# Editing a minibinder against a plant cyclin

The starting design was a 68-residue minibinder that laid its second and third helices against a cyclin from the fabid plants.

Target sequence: MRTMADNGMDFQIETDSLLGLSESGKLTPDSPRVLSILSSVLERSVQKNEKLLKKLKKKDTITIFHGSRAPTMSIGRYIDRILKYTCCGTPSLVVSYIYIERYLQKIDAYLTSLNVHRLLITSIMVAAKFTDAGCYNNSFYAKVGGVSTTEMNRMEIEFLFSLDFRLYVTADVFRAHRLQLEKEGLGENQTDLRAANKTRTKCLPQIAAYTCRAI

Starting binder: MDLLDRLEEKIDKEDSSSRSSSSYRSRFFRILREIAKWARKAASSSSSSEKKKARRIAKKAEKAIENF

Computed backbone of the complex, before any changes:
Amino acid sequence: MRTMADNGMDFQIETDSLLGLSESGKLTPDSPRVLSILSSVLERSVQKNEKLLKKLKKKDTITIFHGSRAPTMSIGRYIDRILKYTCCGTPSLVVSYIYIERYLQKIDAYLTSLNVHRLLITSIMVAAKFTDAGCYNNSFYAKVGGVSTTEMNRMEIEFLFSLDFRLYVTADVFRAHRLQLEKEGLGENQTDLRAANKTRTKCLPQIAAYTCRAI
Amino acid sequence: MDLLDRLEEKIDKEDSSSRSSSSYRSRFFRILREIAKWARKAASSSSSSEKKKARRIAKKAEKAIENF
Repeated sequence: MRTMADNGMDFQIETDSLLGLSESGKLTPDSPRVLSILSSVLERSVQKNEKLLKKLKKKDTITIFHGSRAPTMSIGRYIDRILKYTCCGTPSLVVSYIYIERYLQKIDAYLTSLNVHRLLITSIMVAAKFTDAGCYNNSFYAKVGGVSTTEMNRMEIEFLFSLDFRLYVTADVFRAHRLQLEKEGLGENQTDLRAANKTRTKCLPQIAAYTCRAI
Repeated sequence: MDLLDRLEEKIDKEDSSSRSSSSYRSRFFRILREIAKWARKAASSSSSSEKKKARRIAKKAEKAIENF
């Protein structure tokens, strides 16, 4: 699948093809299913990691993404907030997940309730800028994420530095991660986040106040 | 300062010399321009810590261009 159309549109065109089942169900491009799956996967990962760190009595690697305490807003509501204000689509969510995974592996750190929110807003912003969805400046993303613009800029720099600016995601890598997310989401048969993710098809014009505390 | 000037020139040269600008290449250099502006601001700080950070960012950005 290495045509000229694939070079600049890998995420959008390939994603639609890979999600053929979802489209047969008449789902919108901003399918609530992907949001609910990602939220569930991240929540399970956080819970698993926090249990593991406690069991091993192992100190977490503290980064700029860590807050002093877990935010009160759930992961799912935070992602929903970001999508409502930025109009990011499914490809940006999957790419942001890939970036978070690469980041954590690079610095040998765990996803926890103390860092997941700031990692989400940062990775989604970077993914949006790189996938043609980003038409907002950093101050806008900062407001959506509940951080200062100064914090947003520093998190962006740290994130990009840690990733060595390697932002490209091949269609194969994207598809593999998308399938992995779906597999893990099916394992959560009892968790239904669709009710919490009923969003309008239009971005909200005014951003509701929120503060995501830092350490 | 020489490092930041070199980085900015390299970004301008690579961005303008593209034979066929893919969206990936264009977005990559747009992000690098944002980083270069930030590094320039940090380098003008009186803080040696900020200047060192600016140098490290600039060198990594240059390496990213070379490996592109």

Binder helix 2 covered a hydrophobic patch formed by the target's Phe130, Ile157, Leu160 and Phe165, while helix 3 met Ile157, Phe161 and Phe165. Salt bridges joined binder Glu34 to target Lys129 and binder Lys60 to target Asp164. All structures and binding outcomes here were computed, and none was measured in an assay.

## 1. E34I

Binder Glu34 paired with the target's Lys129, although it also lay near the like-charged Glu156. The predicted verdict on E34I was a large loss against the starting design. The variant could not be placed reliably on the target. Isoleucine cannot form a salt bridge, and that pairing probably mattered more than any repulsion from Glu156.

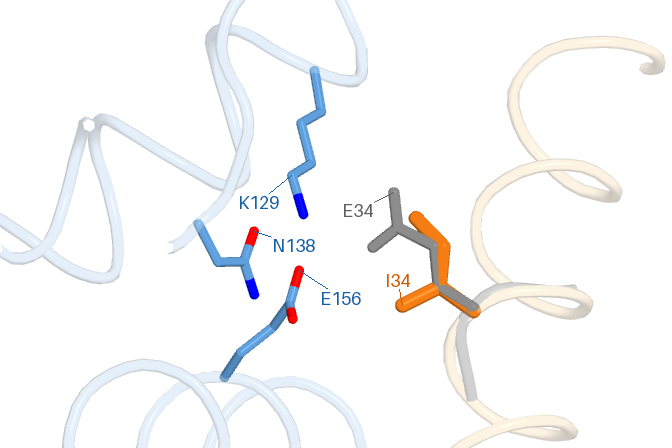
E34I overlaid on the earlier pose, with the old side chain gray, the new one orange, and target Lys129, Asn138 and Glu156 blue. Here and below, any dashes link polar atoms that lie close in one sampled model; the text counts only contacts that most of the models share.

## 2. R27Y+W38I

Binder Arg27 hydrogen-bonded to the backbone of target Phe130 and lay along Phe130, Thr131 and Asp132, while Trp38 rested on target Ile157. Predicted affinity declined steeply, and no dependable pose emerged. Losing arginine's reach or tryptophan's broad ring could have been responsible.

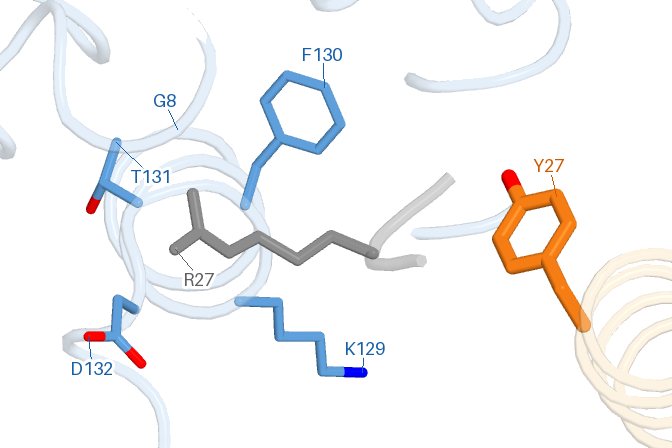
R27Y overlaid on the earlier pose, near target Phe130, Thr131 and Asp132.

## 3. R27W+I35K

This variant replaced the same arginine along with binder Ile35, which nestled among the target's Ile157, Leu160 and Phe165. With both edits, the target was expected to be held far more weakly. The binding position was again uncertain. A lysine charge would plausibly be costly in that hydrophobic patch, though the tryptophan may have contributed.

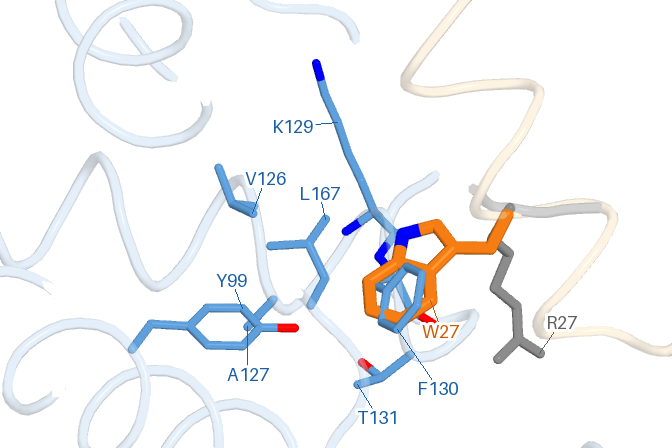
R27W overlaid on the earlier pose, near target Lys129, Phe130 and Thr131.

## 4. S20M

Binder Ser20 sat in a loop and had no lasting contact with the target. In the modelled complex, S20M was a strongly affinity-reducing change. No trustworthy pose was found, and the contacts offered no explanation.

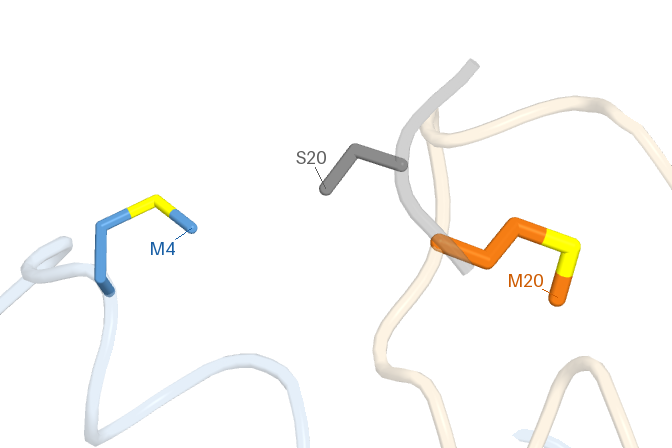
S20M overlaid on the earlier pose, near target Met4.

## 5. I57V

Binder Ile57, on helix 3, touched the target's Ile157 and Phe161. The predicted verdict was a large gain, and I57V was carried forward as the best design so far.

Valine kept the Ile157 contact but gave up Phe161. The binder shifted, and its Arg27 reached target Ala133. Valine is one carbon smaller than isoleucine, so the trim may have let the helices settle more comfortably. A lost contact need not mean a poorer fit.

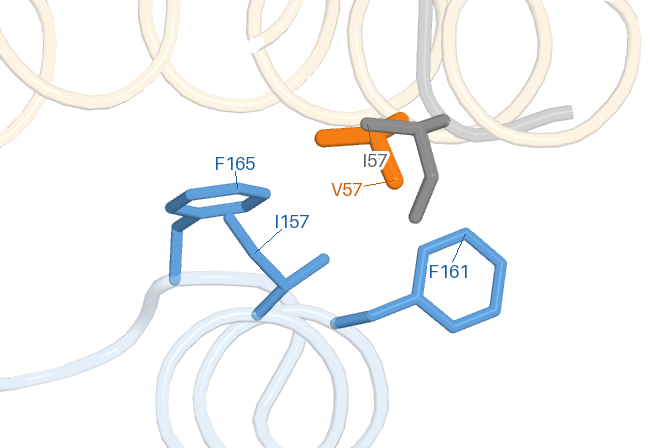
I57V with target Ile157, Phe161 and Phe165.

## 6. K53E+K60I

Binder Lys53 only grazed the target's Ile157 and Glu158. Lys60 bridged to target Asp164, hydrogen-bonded to the backbone of Phe161 and lay against Phe161 and Phe165, with the like-charged Lys106 nearby. Computed affinity fell far below that of the best design so far.

In a shifted pose, Glu53 touched target Arg154, and Ile60 touched Ile157 and Phe161. A new salt bridge from binder Arg56 to target Glu158 did not compensate. Losing the polar bonds of Lys60 was a likely cause, but the edits were not tested separately.

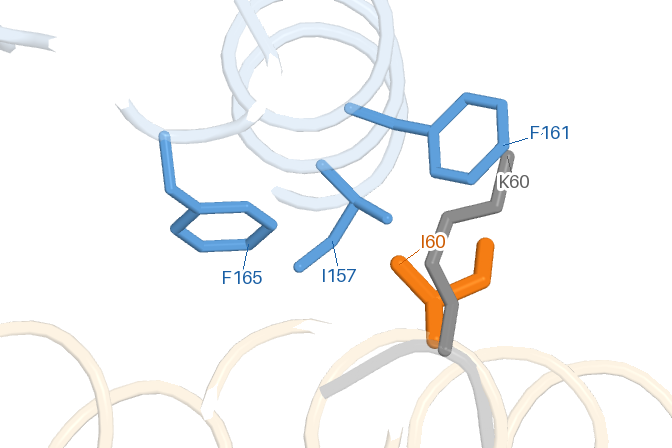
K60I with target Ile157, Phe161 and Phe165, the old binder overlaid on the new pose.

## 7. K53I+V57I

Here the lightly engaged binder Lys53 was replaced, and Val57, which touched target Ile157, reverted to isoleucine. The variant was predicted to hold the target much more weakly.

Ile53 found no stable partner. Ile57 regained target Phe161, but binder Arg27 lost Ala133 and Ile35 lost Phe165. This agreed with the earlier preference for valine, although K53I may have shared the blame.

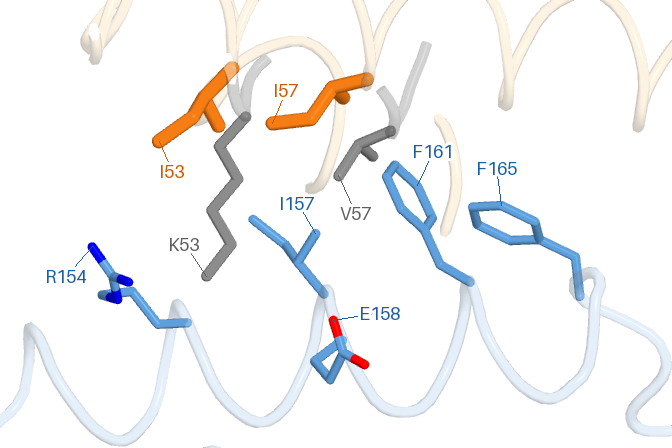
K53I+V57I with target Arg154, Ile157, Glu158 and Phe161.

## 8. R25F

Binder Arg25, on helix 2, made no persistent contact with the target. R25F was modelled as an affinity-reducing change. Phenylalanine found no partner either, and binder Glu34 merely added some packing with target Lys129, so the contacts left the decline unexplained.

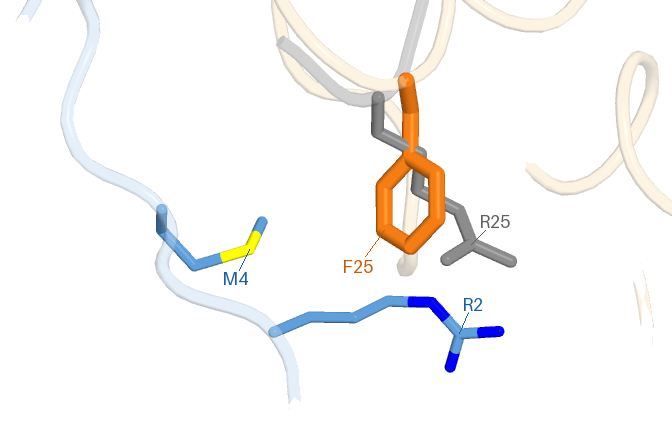
R25F with target Arg2 and Met4.

## 9. Y24G+A61Y

Binder Tyr24 lay against the target's Phe130 and Tyr168, and Ala61 faced Phe165. The computed verdict was a large loss, with no credible placement of the binder. Glycine removes the side chain and tends to loosen helices, while tyrosine may have crowded Phe165. Either could account for the result.

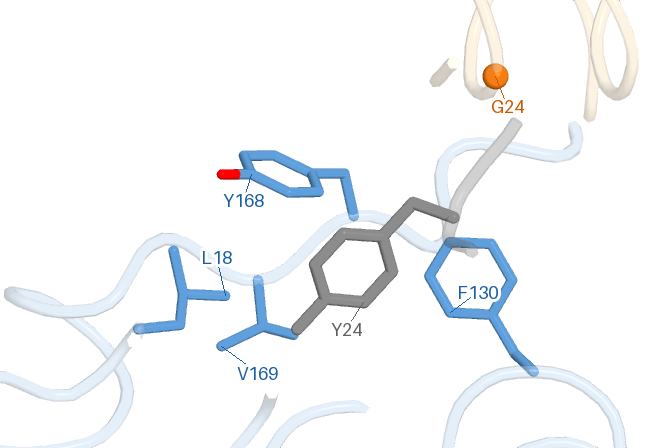
Y24G overlaid on the earlier pose, near target Phe130 and Tyr168.

## 10. R56K

Binder Arg56 leaned on the target's Phe161. Predicted affinity stayed about level with the best design so far, and the edit was not kept. Lysine preserved that contact, although binder Val57 lost touch with target Ile157. Both side chains have long hydrocarbon stems, which may be all the ring needed.

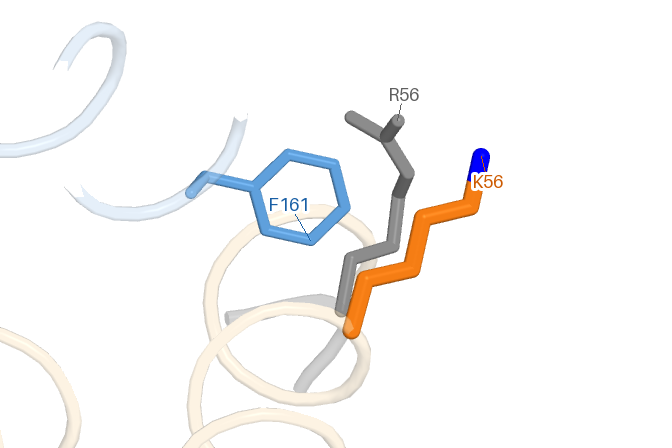
R56K with target Phe161.

## 11. L32K

Binder Leu32 sat against the target's Phe165. With L32K, the target was expected to be held far more loosely, and the pose became uncertain. This single edit suggested that a charged group was poorly tolerated in the hydrophobic cluster around Phe165.

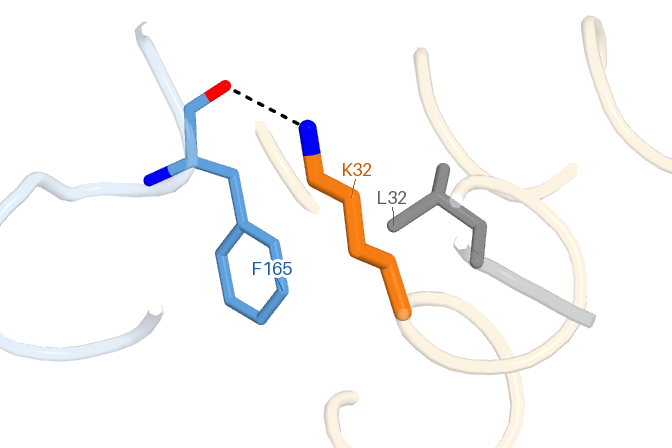
L32K with target Phe165.

## 12. Y24L+N67E

Binder Tyr24 contacted the target's Phe130 and Tyr168, whereas Asn67, near the end of helix 3, had no regular partner. Together the edits were predicted to enhance affinity, and both joined I57V in the best design so far.

Leu24 kept both aromatic neighbors, and Glu67 formed a salt bridge with target Arg166. Binder Phe68 also reached Phe130, while Arg27 let go of Ala133. The added charge pair was an appealing explanation, but neither edit was tried alone.

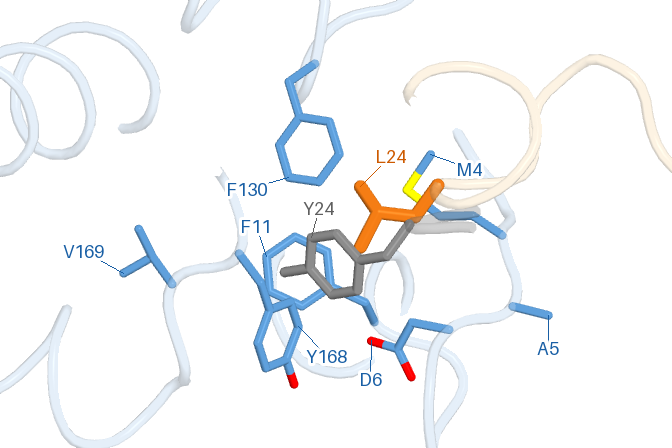
Y24L with nearby target residues, including Phe130, Tyr168 and Val169.

## 13. R25F+W38R

Binder Arg25 still had no steady partner, and Trp38 covered target Ile157. The predicted verdict on the pair was a large loss.

Phe25 stayed unengaged. Arg38 left Ile157, hydrogen-bonding to target Asn153 and bridging to Glu156. The pose moved, costing binder Lys60 its backbone hydrogen bond and Ala61 its contact with Phe165. The new polar bonds may have drawn the binder out of position, though R25F had also been unfavorable alone.

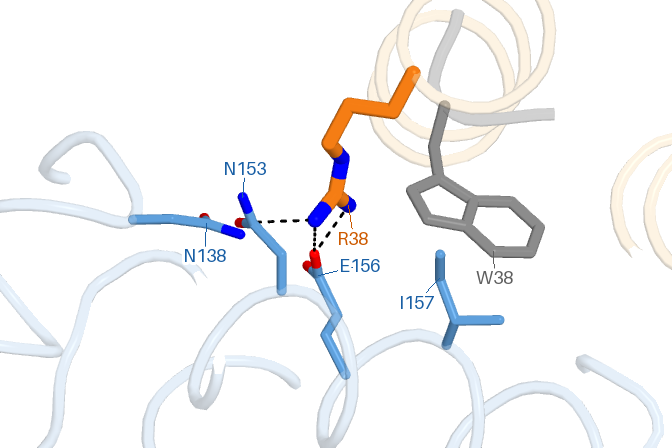
W38R from R25F+W38R, with target Asn153, Glu156 and Ile157.

## 14. W38R+K53Y

Binder Trp38, on target Ile157, was now replaced along with Lys53, which in the best design so far bridged to target Glu158. Modelled affinity declined sharply.

Arg38 again bonded to Asn153 and Glu156, but also approached the target's positive Lys129. Tyr53 touched target Arg154 in place of the salt bridge. The binder shifted, parting its Phe28 from Phe130 and its Arg56 from Phe161. Both edits may have contributed.

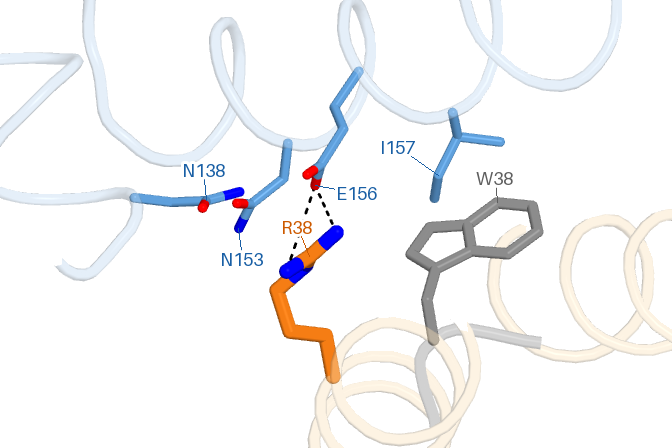
W38R from W38R+K53Y, with target Asn153, Glu156 and Ile157.

## 15. W38R

This variant changed only binder Trp38, the ring over target Ile157. It was predicted to hold the target more weakly, though the drop was smaller than with either pairing.

Arg38 bonded to Asn153 and Glu156 and still touched Ile157, but sat near Lys129. The pose shifted and binder Ile35 lost Ile157. Across the arginine variants, new polar bonds seemed a poor exchange for tryptophan's broad hydrophobic face.

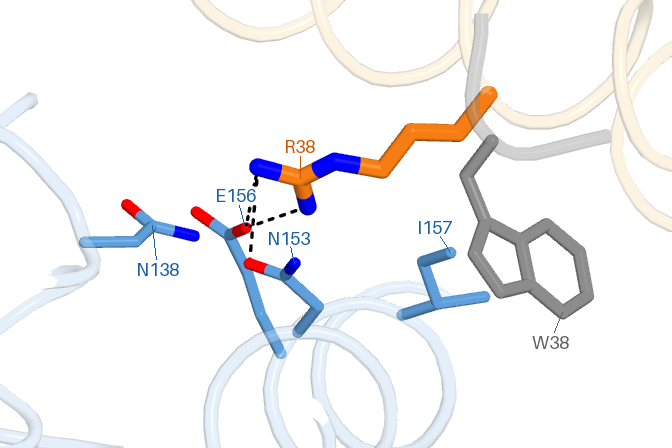
W38R alone, with target Asn153, Glu156 and Ile157.

## 16. S22Q+S23I

Binder Ser22 and Ser23 lay in the loop before helix 2, neither in sustained contact with the target. The pair was modelled as strongly affinity-reducing, and no reliable pose remained. Contacts did not explain this, although, as with S20M, larger side chains might have disturbed the loop.

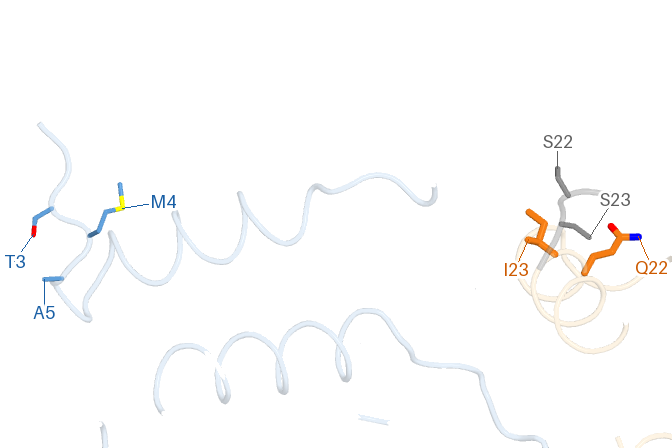
S22Q+S23I with target Thr3, Met4 and Ala5.

## What this target wants from a binder

The best design overall carried Y24L, I57V and N67E. Its interface was modelled with confidence, and its predicted binding was far better than the starting design's.

Final binder: MDLLDRLEEKIDKEDSSSRSSSSLRSRFFRILREIAKWARKAASSSSSSEKKKARRVAKKAEKAIEEF

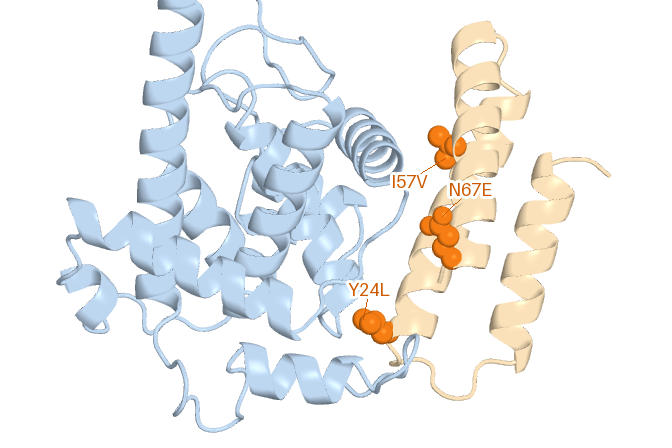
The final complex, with the target pale blue, the binder pale orange and the side chains changed from the start as orange spheres.

The predictions favored a hydrophobic center. Binder Leu24, Phe28, Ile31 and Phe68 gathered around target Phe130, while Leu32, Ile35 and the small Ala61 and Ala64 surrounded Phe165. Over target Ile157, tryptophan was preferred to arginine at binder position 38. Position 57 did better with valine than isoleucine, even though valine ended with no steady target contact, and position 56 accepted arginine or lysine against Phe161.

Around the rim, the favored design matched charges: binder Glu34 with target Lys129, Lys53 with Glu158, Lys60 with Asp164 and Glu67 with Arg166. Binder Arg27 added a hydrogen bond to the backbone of target Thr131. Of these positions, only 34 was tested alone.

The predictions argued against putting positive charge into the hydrophobic patch, trading rim salt bridges for nonpolar side chains, and enlarging the loop serines. Binder positions with no steady target contact were not necessarily free to change.